Client: Which surface of the target, an ACT domain-containing protein from Actinomycetes, does the binder cover?

Consultant: It lies along an exposed strand and the neighbouring helices and loops, a surface rich in arginine. The structures and outcomes discussed here are model predictions, plausible but untested by experiment.

Client: Here is the target: MQEETVGLRERPGSAQERLIPTLKDRAAADDASPTPQDLEVQVPSTPHALADLARAIGDAGVSLEGGGMFAPGTAHYLVSVPDASASASVIDAVRRAGARSVRMNRVVLAPLDQETPGQLGALLTRLADAGVWVRTQYSDHAGALVLVVDAADFDAAHSIVASWESLR

And the starting minibinder: MIHEVEIEILFVDGSILWIREDIDADDEDEIIDGAADVVAEFLGLESIDLNGPLSPEDSERIIYVDVFVGDDEVNSAYPEIN

A model of the two together, with the target as the first chain:
Amino acid sequence: MQEETVGLRERPGSAQERLIPTLKDRAAADDASPTPQDLEVQVPSTPHALADLARAIGDAGVSLEGGGMFAPGTAHYLVSVPDASASASVIDAVRRAGARSVRMNRVVLAPLDQETPGQLGALLTRLADAGVWVRTQYSDHAGALVLVVDAADFDAAHSIVASWESLR
Amino acid sequence: MIHEVEIEILFVDGSILWIREDIDADDEDEIIDGAADVVAEFLGLESIDLNGPLSPEDSERIIYVDVFVGDDEVNSAYPEIN
């Protein structure tokens, strides 16, 4: 399966002349409805950096569905954007706000049964047993587990979570 | 000389990483080598070679790495193409 992905081209000039196998149909494979993504930003080491970031996201019209800072200087915010153009616009807004780096990550969402303890451990064990590396994990505002994994592991993680949900 | 370098990485899952870094370099080759060090650090790699096609190992995760100084693309690394 090929992925089409030209979301953040500040400079159009490398046109399809890159001769890279296009993943164009993948970008076309952005789902028919907006799906949440994890906006990962490294901010400068200044007291206003996070405020400037949050203001830029708000000015871009994007609501935060979850997130946090789970390591010094790195913010993660769950956002819903309708397509690759909207993703590029958010990335640009965050760049202009002073970010050192910006990444828009796909996420796997796993609703958890609030009345059953131990579900996080059970799911993470299934992922680990399959060799899936979870880079970041948090909960969204609705209480669903948000998982960010390595790009090479995304399809596996998605399938494992879907299978796990059907069995519980 | 200090260059403000921007790096764009497109991953195989369609995600994009953008990085801004100041790199002290005297020529374009040093800029590219410095950018490679930055990419390796961000991705947790021991190293990455941007001076030609991406290695098969790096191509498992990365579709391309583009390096810019201002509006000028100074390098573009991607898998070998048939």

The first trial is E8D/F42H, in the binder's first strand and first helix. What happens?

Consultant: It underperforms in silico. The shorter D8 lets go of target L8, and H42 only grazes target Q42 and S101, where phenylalanine rested. Binder E21 also loses its salt bridge to target R100. The starting sequence remains the working design.

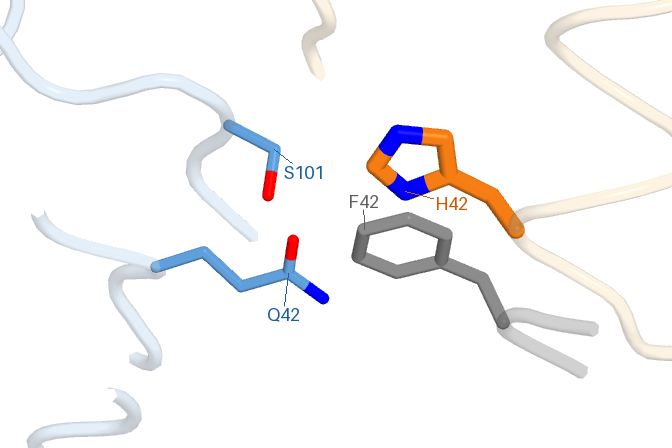
F42H beside target Q42 and S101, with the old side chain gray, the new one orange and target residues blue. Only one of the repeated predictions is pictured each time, with dashes for its possible hydrogen bonds; the text counts only contacts that most of the models share.

Client: What about E8D/D13N, which also alters the loop between the first two strands?

Consultant: Predicted binding is stronger, and this becomes the working design. The binder resettles, bringing D8 against target L23. N13 keeps aspartate's backbone hydrogen bond to target R106 and its contact with A151, and adds F154. A neutral amide may suit those nonpolar neighbours better, but neither mutation is isolated.

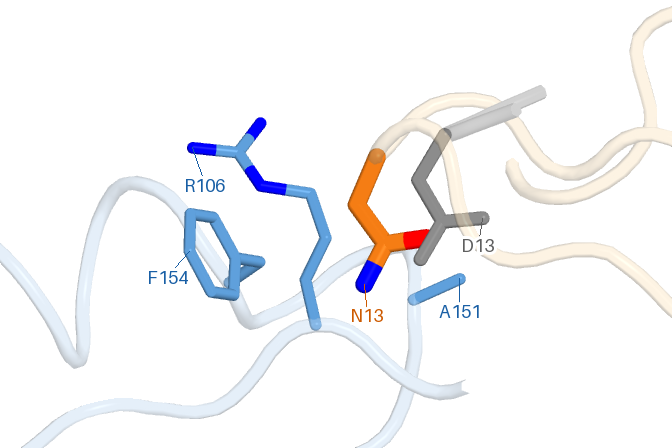
D13N with target R106, A151 and F154.

Client: And R20G, in the second strand?

Consultant: It is predicted to be neutral, so it is not kept. Arginine's hydrogen bonds to the backbone of target R95 and A99 disappear, but glycine still pairs with the backbone of target R100. The main chain seems to matter most here.

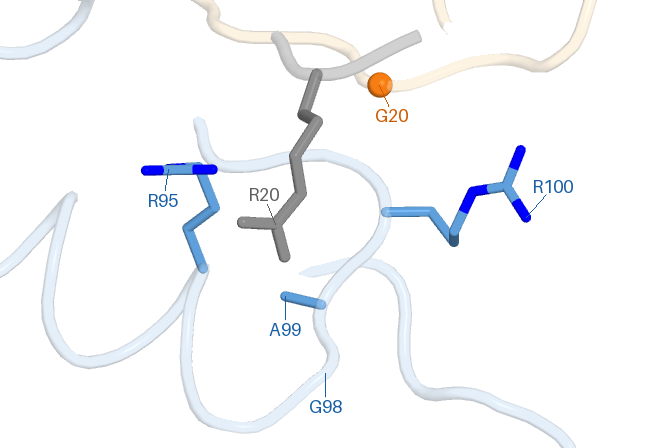
R20G with target R95, G98, A99 and R100.

Client: What does E60K do in the second helix?

Consultant: Predicted affinity rises, and K60 joins the working design. The binder repositions, yet both side chains merely brush target A152, so the contacts don't explain the gain.

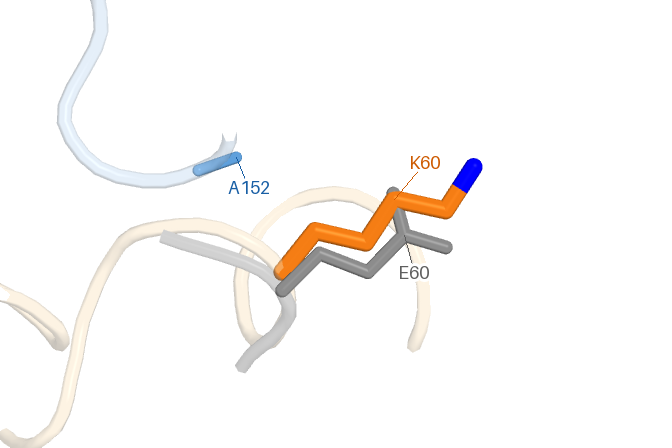
E60K near target A152.

Client: Next is N13V/W18E, in the loop and second strand.

Consultant: Predicted binding is far weaker, and the pair is dropped. No reliable bound arrangement emerges. Binder W18 lay across target R95, R100, S101 and V102 while pairing with the V102 backbone. Glutamate probably cannot replace that broad ring, though the loss of N13 may contribute.

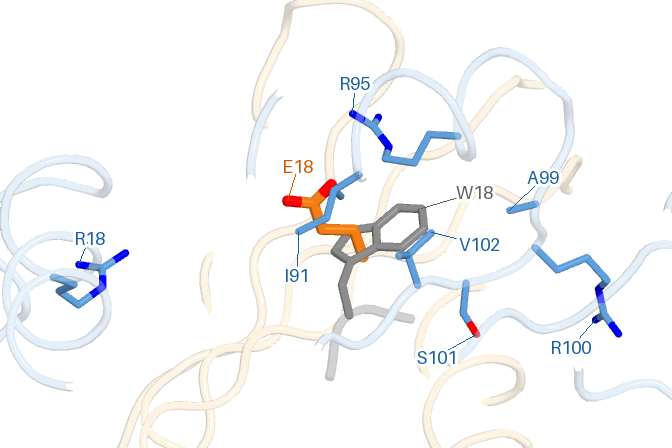
W18E with target R18, I91, R95 and A99 through V102.

Client: How does L17V/E21Y fare, both in the second strand?

Consultant: It underperforms badly in silico and is discarded, with the binder's placement left uncertain. L17 leaned on target R103, and E21 formed a salt bridge with target R100. Valine has less reach and tyrosine lacks the charge, so either could be responsible.

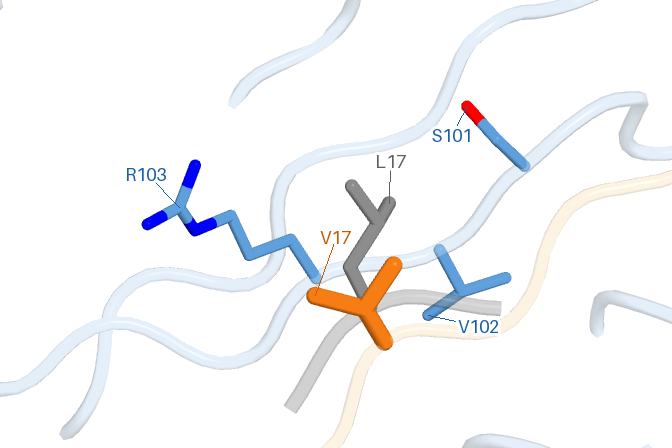
L17V with target S101, V102 and R103.

Client: And E6D/V12L, in the first strand and the loop after it?

Consultant: Predicted affinity falls sharply, so neither stays. As the binder moves, D6 retains the salt bridge to target R95 but loses the one to R18. L12 gives up valine's contact with target A151, perhaps because the larger side chain fits poorly there.

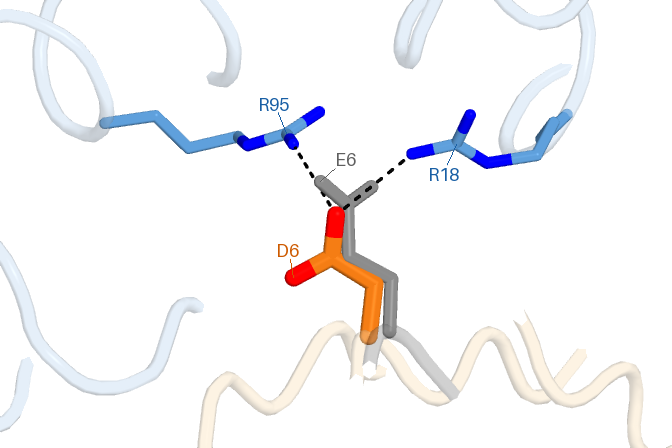
E6D with target R18 and R95.

Client: What about W18P alone?

Consultant: It is predicted to be highly deleterious and is set aside. The complex has no dependable geometry. Proline removes both the ring and the backbone NH used in strand pairing, so binder W18's packing and its bonding to target V102 probably suffer together.

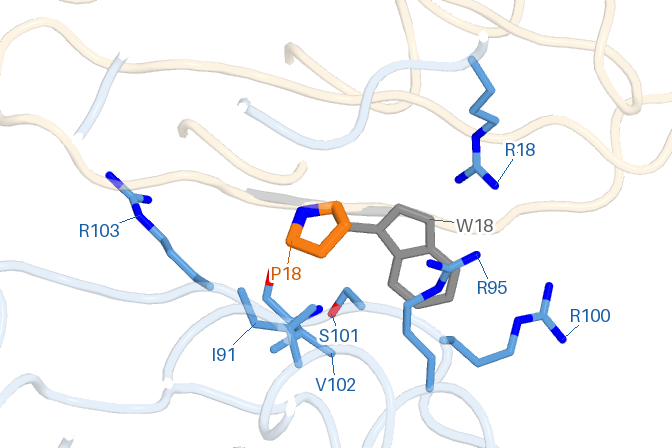
W18P laid onto the earlier design's pose, with target R18, I91, R95 and R100 through R103.

Client: And W18E/Y78M, which adds a mutation near the binder's C-terminus?

Consultant: Predicted binding is much weaker, again without a trustworthy placement, and the working design stands. Binder Y78 only skimmed target T5. Since every variant lacking W18 fares badly, losing the tryptophan is the likelier cause.

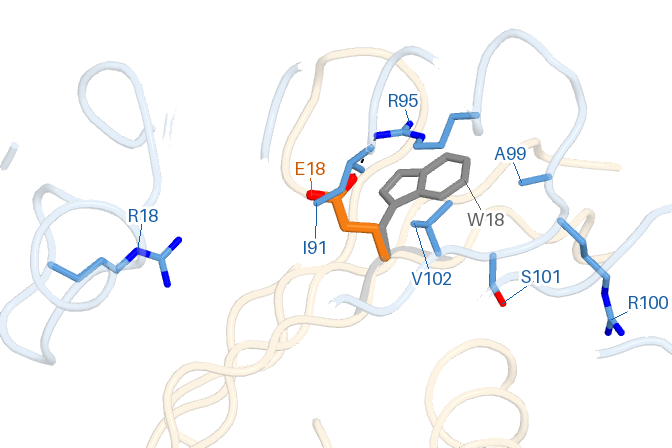
W18E with target R18, I91, R95 and A99 through V102.

Client: What comes of D66E/E73R, in the third and fourth strands?

Consultant: Predicted affinity is about level, and the pair is not adopted. Both salt bridges to target R11 vanish. E66 finds no lasting partner, while R73 rests against target R9 and removes an acid that sat near target E3. Either the bridges contribute little or these changes offset them.

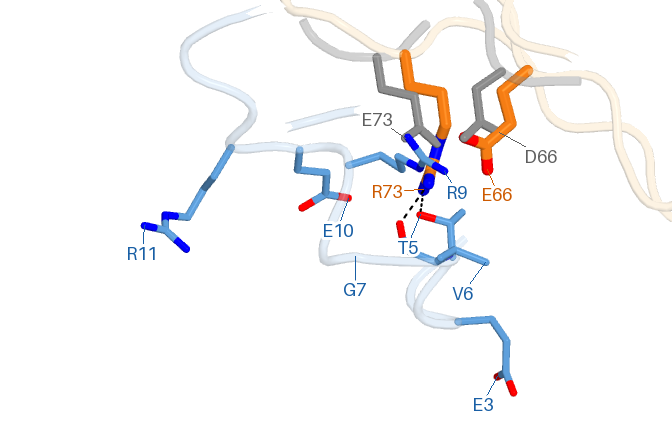
D66E/E73R with target E3, T5, V6, G7, R9, E10 and R11.

Client: And E21D/F42H, in the second strand and first helix?

Consultant: This outperforms the working design in silico and replaces it. D21 keeps only slight contact with target R100, but binder D22 takes over the salt bridge, although binder R20 now sits near that same positive charge. H42 loses target Q42 and hardly reaches S101. The new bridge may help, but the contacts don't clearly explain the gain. F42H also appeared in a pair that underperformed, so its own effect is unresolved.

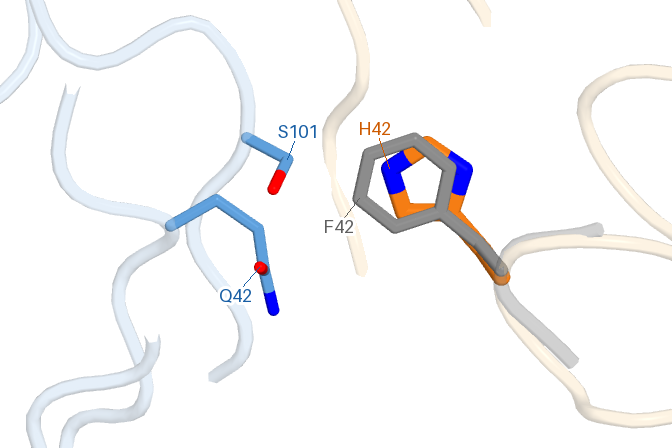
F42H beside target Q42 and S101.

Client: What does N13T do in the loop?

Consultant: Predicted affinity drops steeply, so asparagine stays. T13 touches target R106 but loses the backbone hydrogen bond, along with target A151 and F154. The binder shifts, F11 and V12 leave target A151, and S15 loses its bond to target R106. Threonine's branching may distort the whole loop.

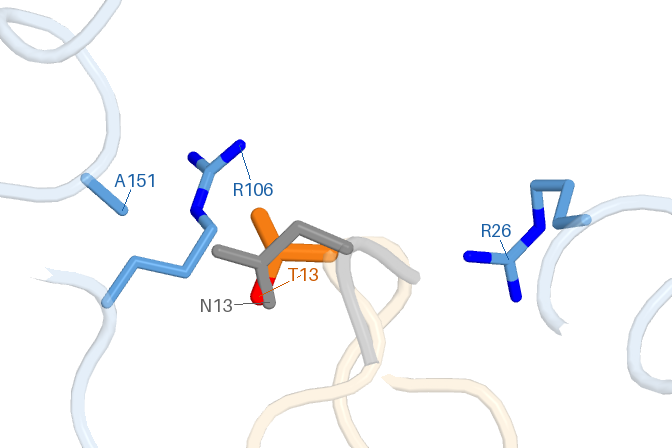
N13T with target R26, R106 and A151, the old binder laid onto the new pose.

Client: How about D21Q/R61F, in the second strand and second helix?

Consultant: The pair is predicted to be strongly deleterious and is not retained. F61 trades arginine's salt bridge with target D150 for contact with A152. Q21 has no stable partner, and binder D22 and W18 both lose target R100. Two lost salt bridges plausibly outweigh the new packing, though the mutations can't be separated.

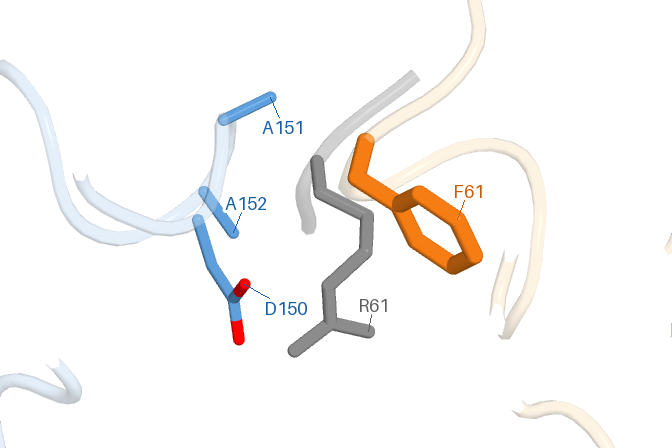
R61F with target D150, A151 and A152.

Client: And N13E?

Consultant: It underperforms by a wide margin in silico and is left out. As with threonine, the residue still touches target R106, but the loop loses its hydrogen bonds there and its hold on A151 and F154. Charge alone seems an unlikely cause, since the original aspartate held R106 and A151. The site appears to favor the short shape that aspartate and asparagine share.

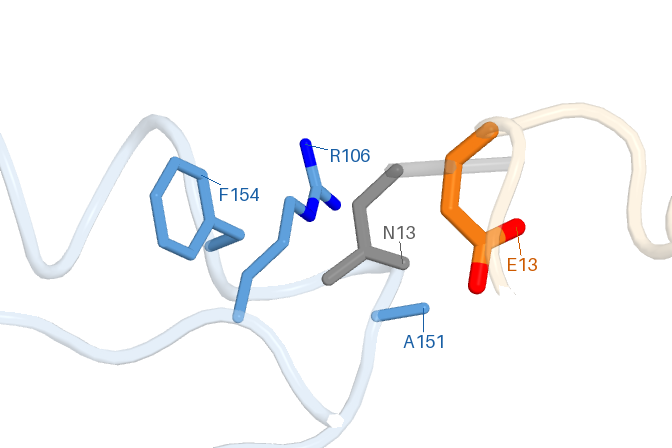
N13E with target R106, A151 and F154.

Client: What happens with F11Y/I16E, in the first and second strands?

Consultant: Predicted binding weakens greatly, and neither is carried forward. Y11 keeps phenylalanine's contacts with target R103 and A151 and adds a hydrogen bond to R103. E16 still pairs with the backbone of target M104 but loses isoleucine's packing against T22, L23, R26 and M104. A charge in that largely nonpolar patch is the more probable culprit.

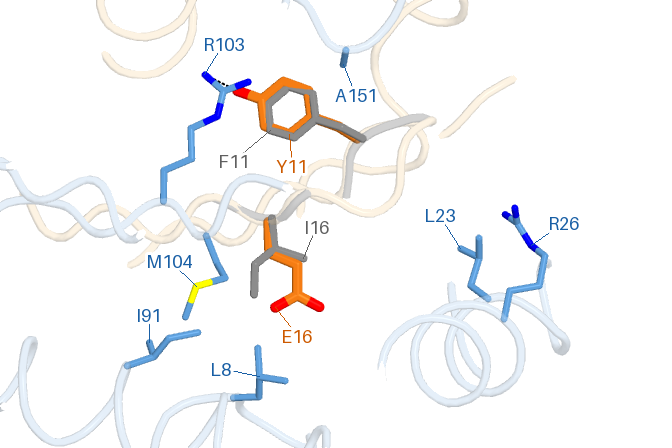
F11Y/I16E with target L8, L23, R26, I91, R103, M104 and A151.

Client: And E6D/E73A, in the first and fourth strands?

Consultant: Predicted affinity hardly changes, and the working design stays. D6 loses the salt bridges to target R18 and R95, and A73 loses the one to target R11, so these look dispensable. That also points to V12L as the costly half of E6D/V12L, although the background differs.

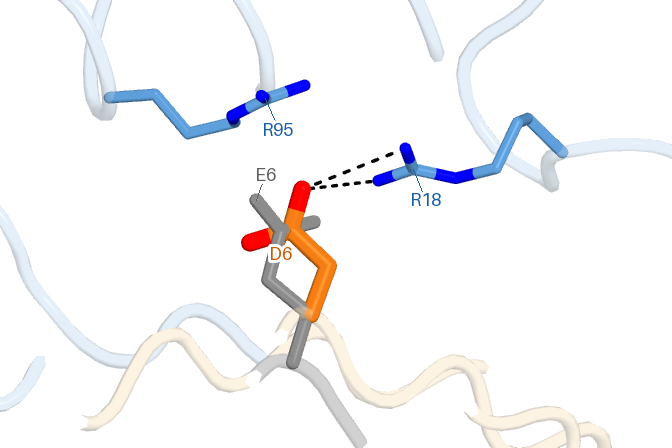
E6D with target R18 and R95.

Client: Which design is best overall?

Consultant: The one carrying E8D/D13N/E21D/F42H/E60K. It far outperforms the start in silico, and its interface is modelled with confidence.

Its sequence is: MIHEVEIDILFVNGSILWIRDDIDADDEDEIIDGAADVVAEHLGLESIDLNGPLSPEDSKRIIYVDVFVGDDEVNSAYPEIN

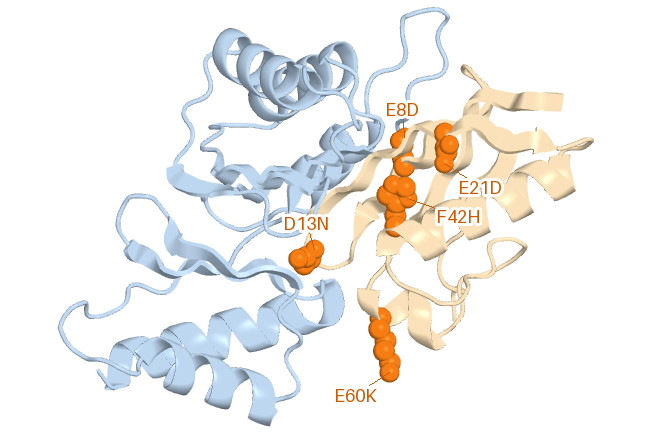
The final complex, with the target pale blue, the binder pale orange and side chains that differ from the start as orange spheres.

Client: So what does this target want from a binder?

Consultant: The predictions favor a strand that pairs with the backbone of target R100, V102 and M104. On that strand, they favor tryptophan at binder position 18, spanning target R95 to V102, and a hydrophobic residue such as isoleucine at 16, against target L23 and M104. In the preceding loop, they favor asparagine at 13 and probably a compact valine at 12, holding target R106, A151 and F154 between them.

Less certainly, they support keeping binder L17 against target R103, an acid near target R100, and binder R61 opposite target D150. The side chain at binder 20 and the salt bridges from 6, 66 and 73 appear more forgiving. The things to avoid are proline at 18, threonine or glutamate at 13, and probably an acid at 16 or 18, however inviting the target's arginines look.